# Editing a nanobody against V-type ATP synthase subunit E

The target is bacterial V-type ATP synthase subunit E.

Target sequence: MTANQDSTEKLREEILTDARTEGEKIIIRARQDAEAFLTNAAAEARGVRQERLDQARAEAARRSALILATVPMEADRFRAARIEALLESVHEEARQRLLAREGFEYNETMIGLASHAIRRMAGTAFTVKCSGMGKPATDNSLADEIASRVGRPVSITVSYEQDTTGDGVVIEDAEAHQIWDNRLLKRLERLWPDLRRQIALGAAFVAETESKGDNP

Starting nanobody, numbered sequentially along the chain: QVQLQESGGGLVQAGGSLRLSCATSTHLSSIYAMAWFRQAPGKEREFVAVLRFIGGIPDYANSVKNRFTISRDNAKNTVYLQMNSLKPEDTAVYYCAAFLFPEDDLTEESADNWGQGTQVTVSS

The two are predicted to dock like this:
């Protein structure tokens, strides 16, 4: 009885404060993992792809020299086809890793994508529609974290969608009727034409550097 | 939050060289692209160079092309701007910026993190 209300309330406050601190740490780690996943999917694909493309180009170049002596136009088509096959392999691998949520923290990614989109949008009131959340974030902590990362005064409402169209977030500006679709697979497909160009150019740059014997 | 720290600025004579560094608080693999911007006194901040880490693809403003080189060191989580053949009009505060997500355009507004800047002064 003497270990009374004050001691119990102090312990309770410490437990609640620890839970909020731990929740904030989880959100920060999830943002880092999510940012790492988006860049890491691209960076891992870049690293693996760069090495695979270098190897494929070296092998293709050796075979092409032999074939080009006899079938020049077919060698060019063959090289292009091998490059296209490798790009498709990287694309499919990235797609599969996004579906599996491999290498990233989903909630942190959603916070990062939402805040990134809102930072680029005008207005002060937004709805963030979260798709494919395996377990709904409790309450307003998601909205608060998004708002804090935007870096300006904004009002965020989080709406949880039933899982119908895939993982990601859709951001709507309540005033201007702007919609920013940051669902992961839709982002991949929207960005893929430019990403594949970057991957192909990077592979050509690395092959050129290696053939000259110059290492950065 | 990714933190960026520029260094390497200073005073240099025209025709000289300087190498700026931008150290990041995280692995470069978690960053989509890094860029340098600069702001001369009384002018708006302008793009200088960007390195997209997918394939190591650099791009440059026309005014610095063939004089500046952007590069990276993954082991040190650092991006560099090698500035050669410096001109007085290169005098500015140089800012490092990080882009954490792929986007169609890498603009000042789409940068997620900025450094505090480092002064480069090129004397005649």
């Amino acid at each position: 009885m003497t270990a009374n209300q004050d001691s119990t309330e102090k312990l309770r406050e410490e437990i609640l404060t620890d839970a909020r601190t731990e929740g904030e740490k989880i959100i920060i780690r999830a943002r880092q993992d999510a940012e790492a996943f988006l860049t890491n999917a691209a960076a891992e694909a870049r690293g693996v792809r760069q090495e695979r493309l270098d190897q494929a180009r070296a092998e293709a170049a050796r075979r092409s020299a032999l074939i080009l002596a006899t079938v020049p136009m077919e060698a060019d088509r063959f090289r292009a086809a091998r490059i296209e096959a490798l790009l498709e392999s990287v694309h499919e691998e990235a797609r599969q890793r996004l579906l599996a949520r491999e290498g990233f923290e989903y909630n942190e990614t959603m916070i990062g994508l939402a805040s990134h989109a809102i930072r680029r949008m005008a207005g002060t009131a937004f709805t963030v529609k979260c798709s494919g959340m395996g377990k709904p974030a409790t309450d307003n902590s998601l909205a608060d974290e998004i708002a804090s990362r935007v870096g300006r005064p904004v009002s965020i409402t989080v709406s949880y969608e039933q899982d119908t169209t895939g993982d990601g977030v859709v951001i709507e500006d309540a005033e201007a009727h702007q919609i920013w679709d940051n669902r992961l697979l839709k982002r991949l497909e929207r960005l893929w034409p430019d990403l594949r160009r970057q991957i192909a150019l990077g592979a050509a740059f690395v092959a050129e550097t290696e053939s000259k014997g110059d290492n950065p | 939050q990714v933190q960026l720290q520029e260094s390497g600025g200073g005073l240099v004579q025209a025709g000289g060289s300087l190498r700026l560094s931008c150290a990041t608080s995280t692995h470069l693999s978690s960053i989509y692209a890094m860029a340098w911007f600069r702001q001369a006194p009384g002018k708006e901040r302008e793009f200088v160079a960007v390195l997209r880490f997918i394939g190591g693809i650099p791009d440059y403003a026309n005014s610095v092309k063939n004089r500046f080189t952007i590069s990276r060191d993954n082991a040190k989580n650092t991006v560099y701007l090698q500035m050669n053949s410096l001109k007085p009009e290169d005098t500015a505060v140089y800012y490092c910026a990080a882009f954490l997500f792929p986007e169609d355009d890498l603009t000042e507004e789409s940068a997620d993190n900025w450094g505090q800047g480092t002064q480069v002064t090129v004397s005649s």

All structures and binding outcomes described here are computed predictions, and none comes from an experiment.

## 1. p.Phe53Arg + p.Ser110Asn

The edits p.Phe53Arg + p.Ser110Asn are expected to reduce affinity relative to the starting nanobody, which remains the parent, meaning the best design so far. Binder position 53, in CDR2, makes no lasting contact with either side chain. In CDR3, Ser110 rests against target Arg120, whereas Asn110 hydrogen-bonds to it.

The binder moves, and its Asp104 gains bonds to target His116 and Arg120. However, hydrogen bonds disappear between its Pro102 backbone and target Arg187, and from its Glu103 and Asp112 to His116. These losses may outweigh the gains, though neither edit can be blamed alone.

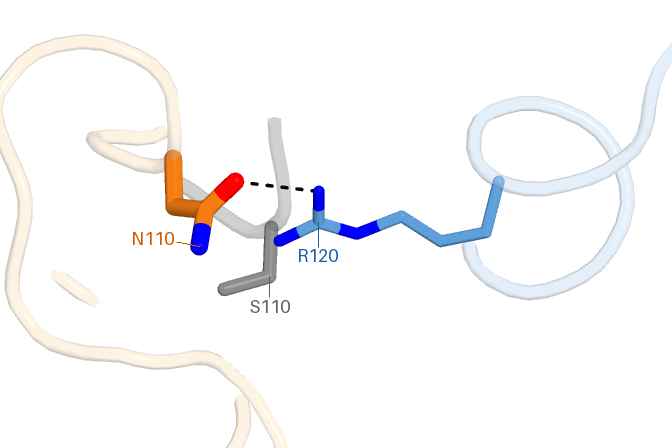
The edit p.Ser110Asn beside target Arg120, with the old side chain gray, the new one orange and the target blue. In every panel, a dashed line is a polar contact in that particular model; the description keeps to bonds found in a majority of the models.

## 2. p.Tyr32Phe

With p.Tyr32Phe, predicted affinity is about the same, and the parent is kept. Removing the hydroxyl from this CDR1 residue removes its hydrogen bond to target Gln198, leaving a ring that only grazes Gln198 and Leu195.

As the binder resettles, its Ile57 reaches target Gly202 and its Asp104 bonds to target His116 and Arg120, while binder Ile54, Pro102 and Glu103 give up interactions. The exchange appears roughly even.

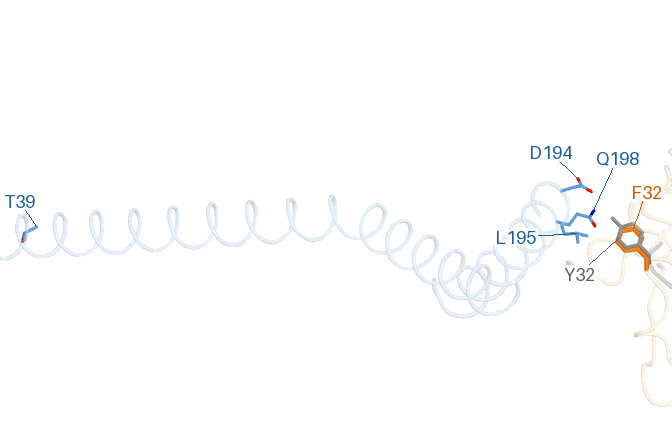
The edit p.Tyr32Phe with target Asp194, Leu195 and Gln198.

## 3. p.Ile31Leu + p.Arg52His

The pair p.Ile31Leu + p.Arg52His is expected neither to help nor to hurt, and is not adopted. Position 31 in CDR1 has no consistent target partner before or after. In CDR2, His52 lies against target Gln198, which Arg52 only brushes, and the binder repositions. Closer contact here brings no evident net benefit.

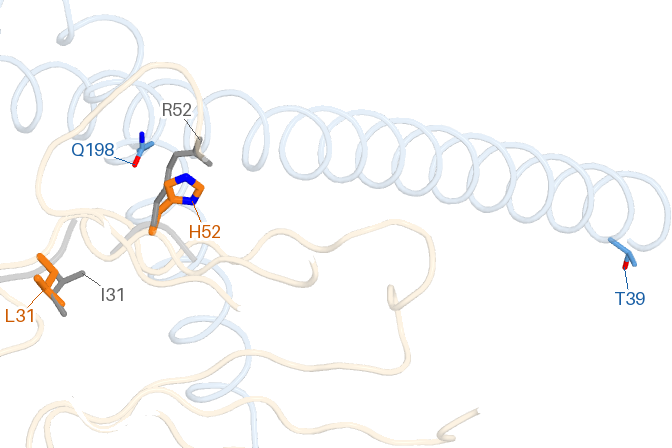
The edits p.Ile31Leu + p.Arg52His with target Thr39 and Gln198.

## 4. p.Glu109Ala

The edit p.Glu109Ala is expected to enhance affinity, and this design becomes the parent. Glu109 in CDR3 makes only glancing contact with target Arg120. After the binder adjusts its position, Ala109 lightly touches both that residue and target Arg119.

These contacts do not explain the gain well. One possibility is that a long, charged side chain forming no salt bridge costs more to accommodate than a methyl group, even beside arginines.

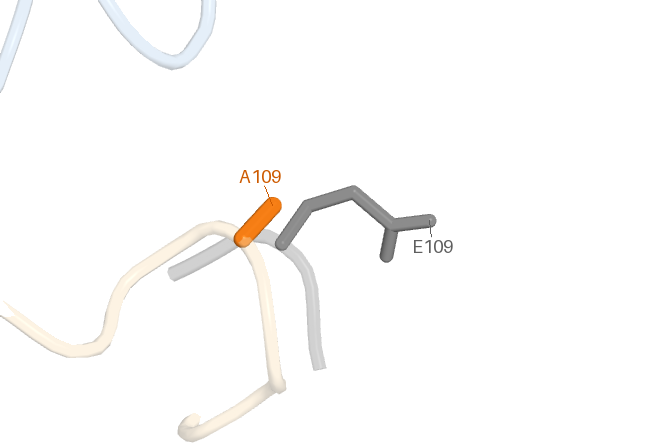
The edit p.Glu109Ala, with no target residue near enough to draw.

## 5. p.Tyr32His + p.Arg52Tyr

Under p.Tyr32His + p.Arg52Tyr, the modelled interface deteriorates sharply, so the parent stands. Its Tyr32 lies against target Leu195 and hydrogen-bonds to target Gln198, but the shorter His32 scarcely reaches Gln198. Binder Tyr52 loses even the faint contact that arginine has there.

CDR3 also suffers: the Pro102 backbone and Asp112 lose hydrogen bonds to target Arg187 and His116, respectively, and binder Ser110 leaves target Arg120. Loss of the tyrosine's reach is a plausible cause, but the edits are not tested separately.

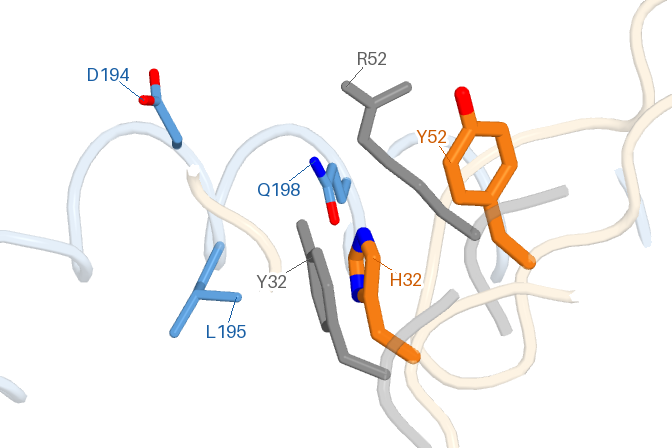
The edits p.Tyr32His + p.Arg52Tyr with target Asp194, Leu195 and Gln198.

## 6. p.Gly55Pro

Introducing p.Gly55Pro into CDR2 is expected to hurt, and the edit is dropped. Gly55 skims target Gln198 and Gly202, while proline presses against Gln198. Its binder neighbour Ile54, however, comes away from target Gln198 and Ile199. Proline restricts the backbone far more than glycine does, so it may prevent the loop shape that positions Ile54.

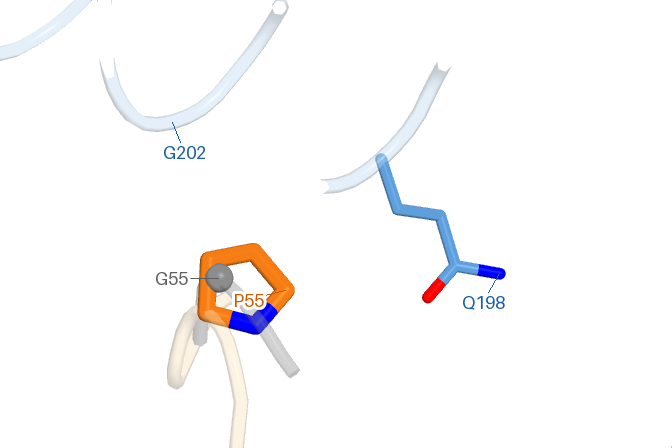
The edit p.Gly55Pro with target Gln198 and Gly202.

## 7. p.Pro58Ala + p.Asp104Pro

With p.Pro58Ala + p.Asp104Pro, the modelled interface improves, and both edits enter the parent. Position 58 in CDR2 has no stable contact in either form. In CDR3, Asp104 hardly meets target Leu191, whereas Pro104 sits against it in the repositioned complex.

A nonpolar ring suits leucine better than a carboxylate does, and it may also steady the loop. An indirect contribution from binder Ala58 remains possible.

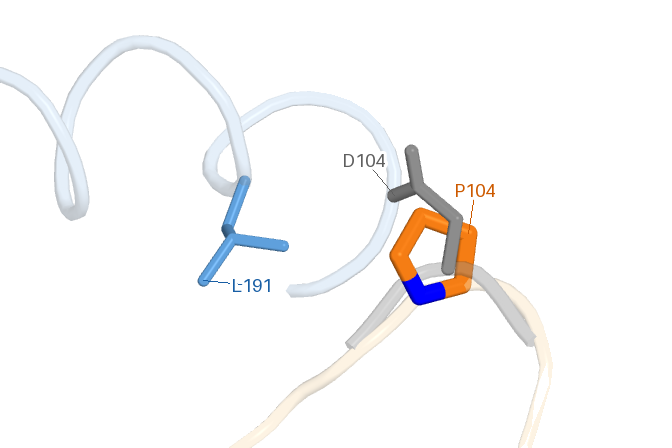
The edit p.Asp104Pro with target Leu191.

## 8. p.Gly55Pro

On the updated parent, p.Gly55Pro is expected to reduce affinity greatly and is rejected. Glycine's light contacts with target Gln198 and Gly202 give way to a mere brush with Gln198. The binder moves, its Ile54 again parts from target Gln198 and Ile199, and now its Ile57 leaves Gln198 too. The repetition supports the idea that this stretch of CDR2 needs a conformation that proline disfavors.

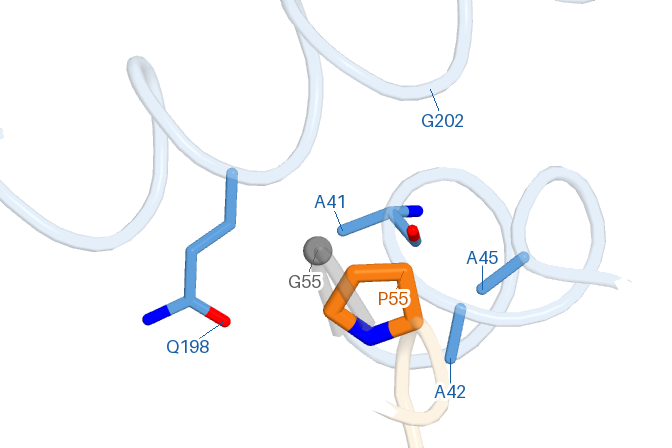
The edit p.Gly55Pro with target Ala41, Ala42, Ala45, Gln198 and Gly202.

## 9. p.Phe99Ile + p.Ser110Asp

The CDR3 edits p.Phe99Ile + p.Ser110Asp are expected to help, and both are carried forward. Neither residue at 99 holds a target contact. Where Ser110 simply leans on target Arg120, Asp110 lies against target His116 and Arg120, forming a hydrogen bond with the first and a salt bridge with the second.

The binder settles differently. Its Glu103 trades a salt bridge with target Arg120 for one with Arg190, and the backbones of its Asp105 and Ala109 bond to target Arg120 and Arg119, respectively. Binder Glu103 and Asp112 lose their hydrogen bonds to His116. A short acid plausibly suits this basic patch, although Ile99 may contribute by shaping the loop.

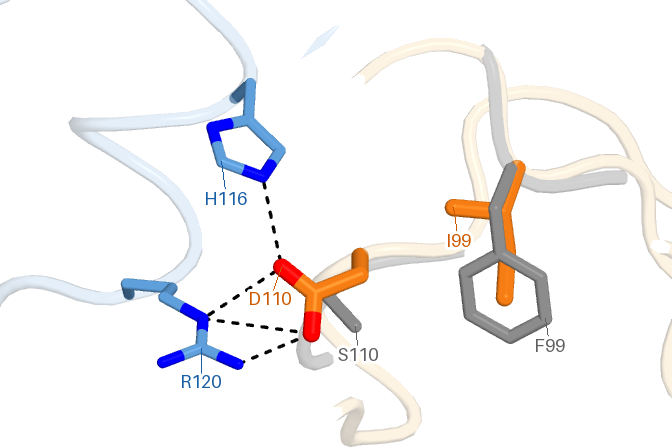
The edits p.Phe99Ile + p.Ser110Asp with target His116 and Arg120.

## 10. p.Glu103Phe

After p.Glu103Phe, the modelled interface deteriorates severely, and the parent is retained. Glu103 in CDR3 runs alongside target His116 and Arg120 and forms salt bridges with target Arg187 and Arg190. Phenylalanine keeps none of these contacts. Packing is also lost between binder Tyr32 and target Gln198, and between binder Pro104 and target Leu191. A bulky, uncharged ring seems poorly matched to this cluster of arginines.

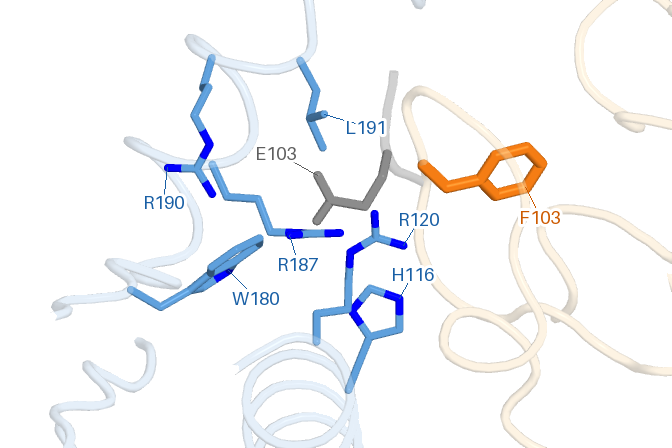
The edit p.Glu103Phe with target His116, Arg120, Arg187 and Arg190.

## 11. p.Phe101Tyr + p.Pro104Asp

Combining p.Phe101Tyr + p.Pro104Asp is expected to reduce affinity, so neither is kept. In CDR3, Tyr101 covers target Gly112, Leu113 and His116 just as phenylalanine does, while the restored Asp104 largely withdraws from target Leu191. This agrees with design 7 in suggesting a preference for proline at 104, though a cost from the added hydroxyl cannot be excluded.

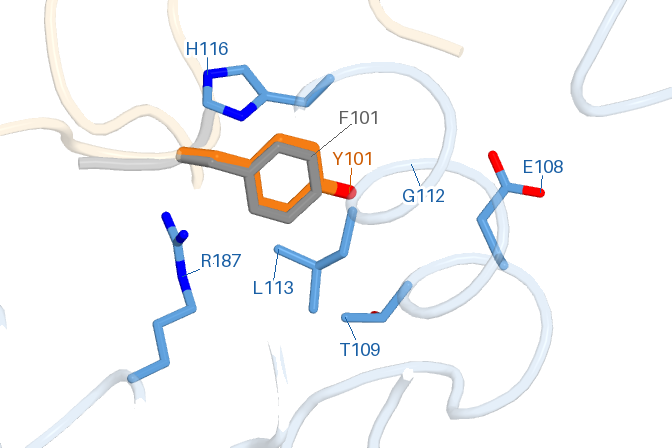
The edit p.Phe101Tyr with target Gly112, Leu113 and His116.

## 12. p.Glu103Gly

The edit p.Glu103Gly is expected to hurt and is discarded. With no side chain, binder Gly103 loses the salt bridges to target Arg187 and Arg190 and the packing with His116 and Arg120, only grazing target Leu191 and Asp194. Binder Tyr32 and Pro104 lose the same packing as in design 10. Since both a small and a large replacement fare worse, glutamate's charge and reach probably matter.

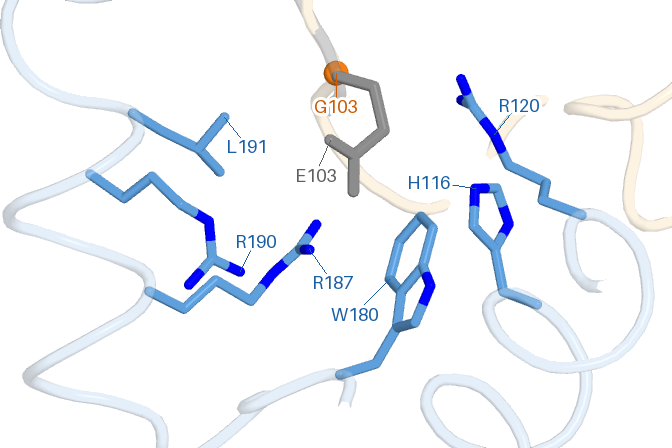
The edit p.Glu103Gly with target His116, Arg120, Arg187, Arg190 and Leu191.

## 13. p.Arg52Ser + p.Ile54Val

With p.Arg52Ser + p.Ile54Val in CDR2, the modelled interface deteriorates, leaving the parent in place. Ser52 gains a hydrogen bond to target Gln198, but the shorter Val54 loses that residue and retains only target Ile199. The binder moves, and its Tyr32 no longer packs against Gln198. The new bond may not repay the lost packing, though the separate effects are unknown.

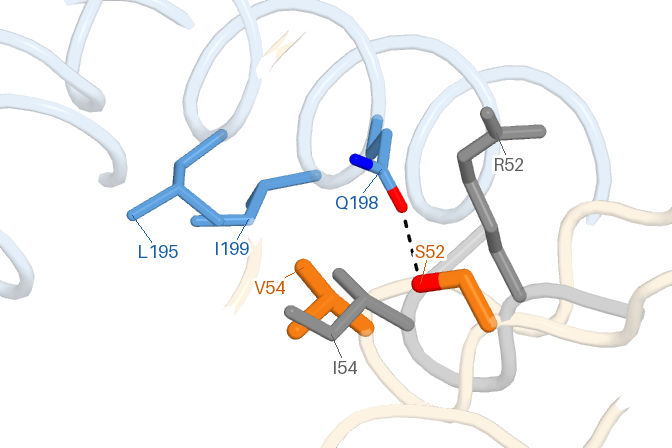
The edits p.Arg52Ser + p.Ile54Val with target Leu195, Gln198 and Ile199.

## 14. p.Ile54Thr

On its own, p.Ile54Thr is expected to reduce affinity and is not retained. Binder Thr54 meets target Gln198 and Ile199 as isoleucine does, so the contact partners alone do not explain the decline. Threonine is smaller and more polar, and probably complements the hydrophobic Ile199 less well. A preference for nonpolar bulk would also fit the valine in design 13.

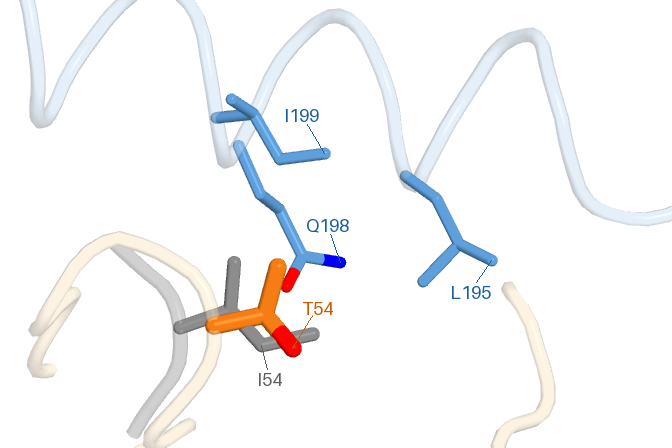
The edit p.Ile54Thr with target Leu195, Gln198 and Ile199.

## 15. p.Arg52Leu

The edit p.Arg52Leu leaves predicted affinity essentially unchanged, and the parent stays. Both side chains only skim target Gln198, so positive charge at binder position 52 appears dispensable. This points toward the accompanying edits in designs 5 and 13, without proving that tyrosine or serine at 52 is harmless.

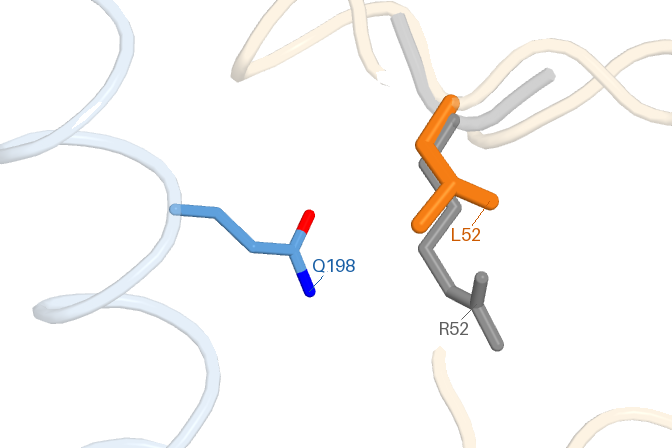
The edit p.Arg52Leu with target Gln198.

## 16. p.Ile57Arg

The design carrying p.Ile57Arg is expected to bind about as well as the parent and does not replace it. Ile57 in CDR2 rests against target Gln198 and Leu201, whereas arginine finds no lasting partner and the binder repositions. The contacts do not show what compensates, and this packing may simply contribute little.

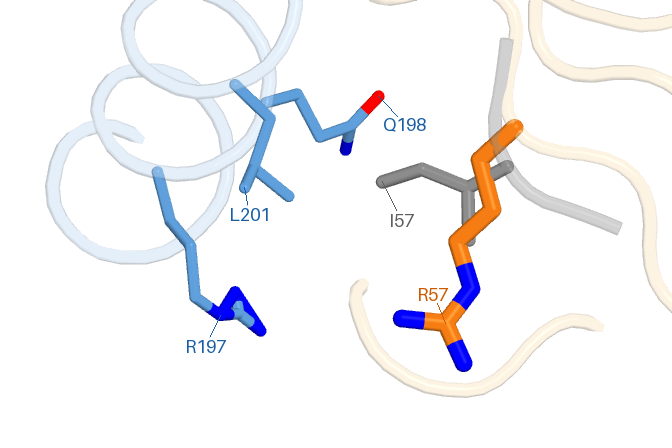
The edit p.Ile57Arg with target Arg197, Gln198 and Leu201.

## 17. p.Asp105Lys

Reversing a CDR3 charge with p.Asp105Lys makes little difference to predicted affinity, and the parent is kept. Either residue hydrogen-bonds to target Arg120 through its backbone, which probably explains why the side chain can change so much. Binder Glu103 loses its packing with target His116, at no apparent net cost.

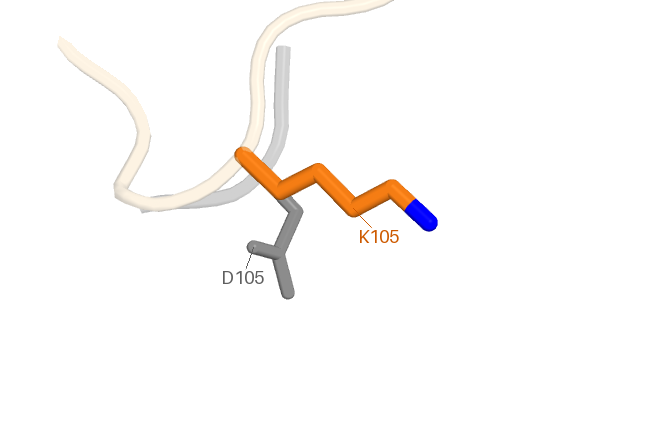
The edit p.Asp105Lys, with no target residue near enough to draw.

## 18. p.Ile99Phe + p.Ala109Glu

The reversions p.Ile99Phe + p.Ala109Glu are expected to hurt and are not adopted. Binder position 99 still lacks a stable contact. Binder Ala109 nestles against target Arg119 and Arg120, with a backbone hydrogen bond to Arg119, while Glu109 merely brushes Arg119.

Binder Glu103 switches a salt bridge from target Arg190 back to Arg120 and leaves His116, and binder Asp105 loses its backbone bond. Together with design 4, this suggests that alanine at 109 lets the loop seat better, although Phe99 may share responsibility.

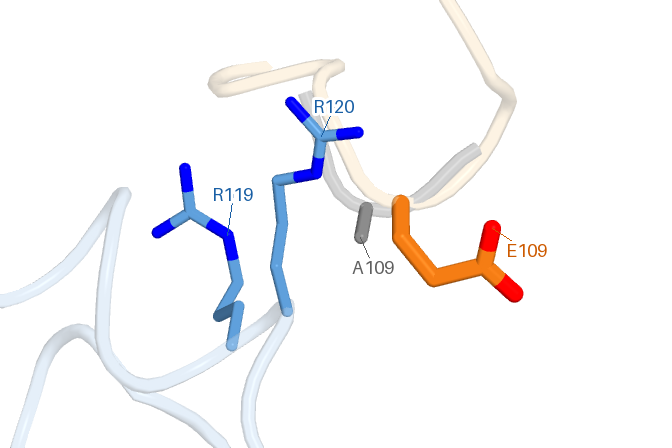
The edit p.Ala109Glu with target Arg119 and Arg120.

## The resulting nanobody

Design 9 is the best overall, with this sequence: QVQLQESGGGLVQAGGSLRLSCATSTHLSSIYAMAWFRQAPGKEREFVAVLRFIGGIADYANSVKNRFTISRDNAKNTVYLQMNSLKPEDTAVYYCAAILFPEPDLTEADADNWGQGTQVTVSS

It carries p.Pro58Ala + p.Phe99Ile + p.Asp104Pro + p.Glu109Ala + p.Ser110Asp. Its modelled interface is greatly improved over that of the starting nanobody and is predicted with confidence.

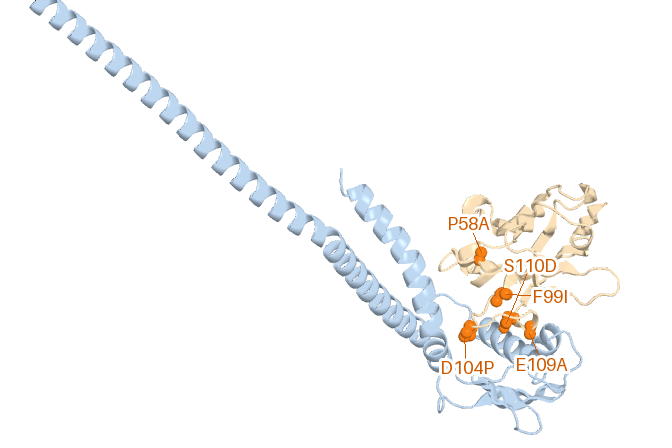
The whole final complex, with the target pale blue, the binder pale orange and side chains that differ from the start as orange spheres.

## What this target wants from a binder

The predictions favor an acidic CDR3 facing the target's arginine-rich helical surface. Binder Glu103, the best-supported choice, pairs with target Arg187 and Arg190. Binder Asp110 engages target His116 and Arg120, and binder Asp112, never edited, pairs with target Arg119. Placement appears to matter more than net charge, since alanine is preferred to glutamate at binder position 109, and position 105 tolerates lysine.

Nonpolar contacts accompany these charges. Binder Phe101 covers target Gly112, Leu113 and His116, and binder Pro102 and Pro104 meet target Leu191, although no design isolates their contributions. Around target Gln198 and Ile199, the predictions favor a hydrophobic isoleucine at binder position 54 and probably a large aromatic residue at 32, where tyrosine and phenylalanine fare alike. Binder positions 52 and 57 are more permissive, accepting leucine and arginine, respectively.

In the binder, the predictions argue against proline at 55, a smaller polar residue at 54, glutamate at 109 and removal of the acid at 103. Histidine at 32 and aspartate at 104 also look unfavorable, with the caution that this evidence comes from paired edits.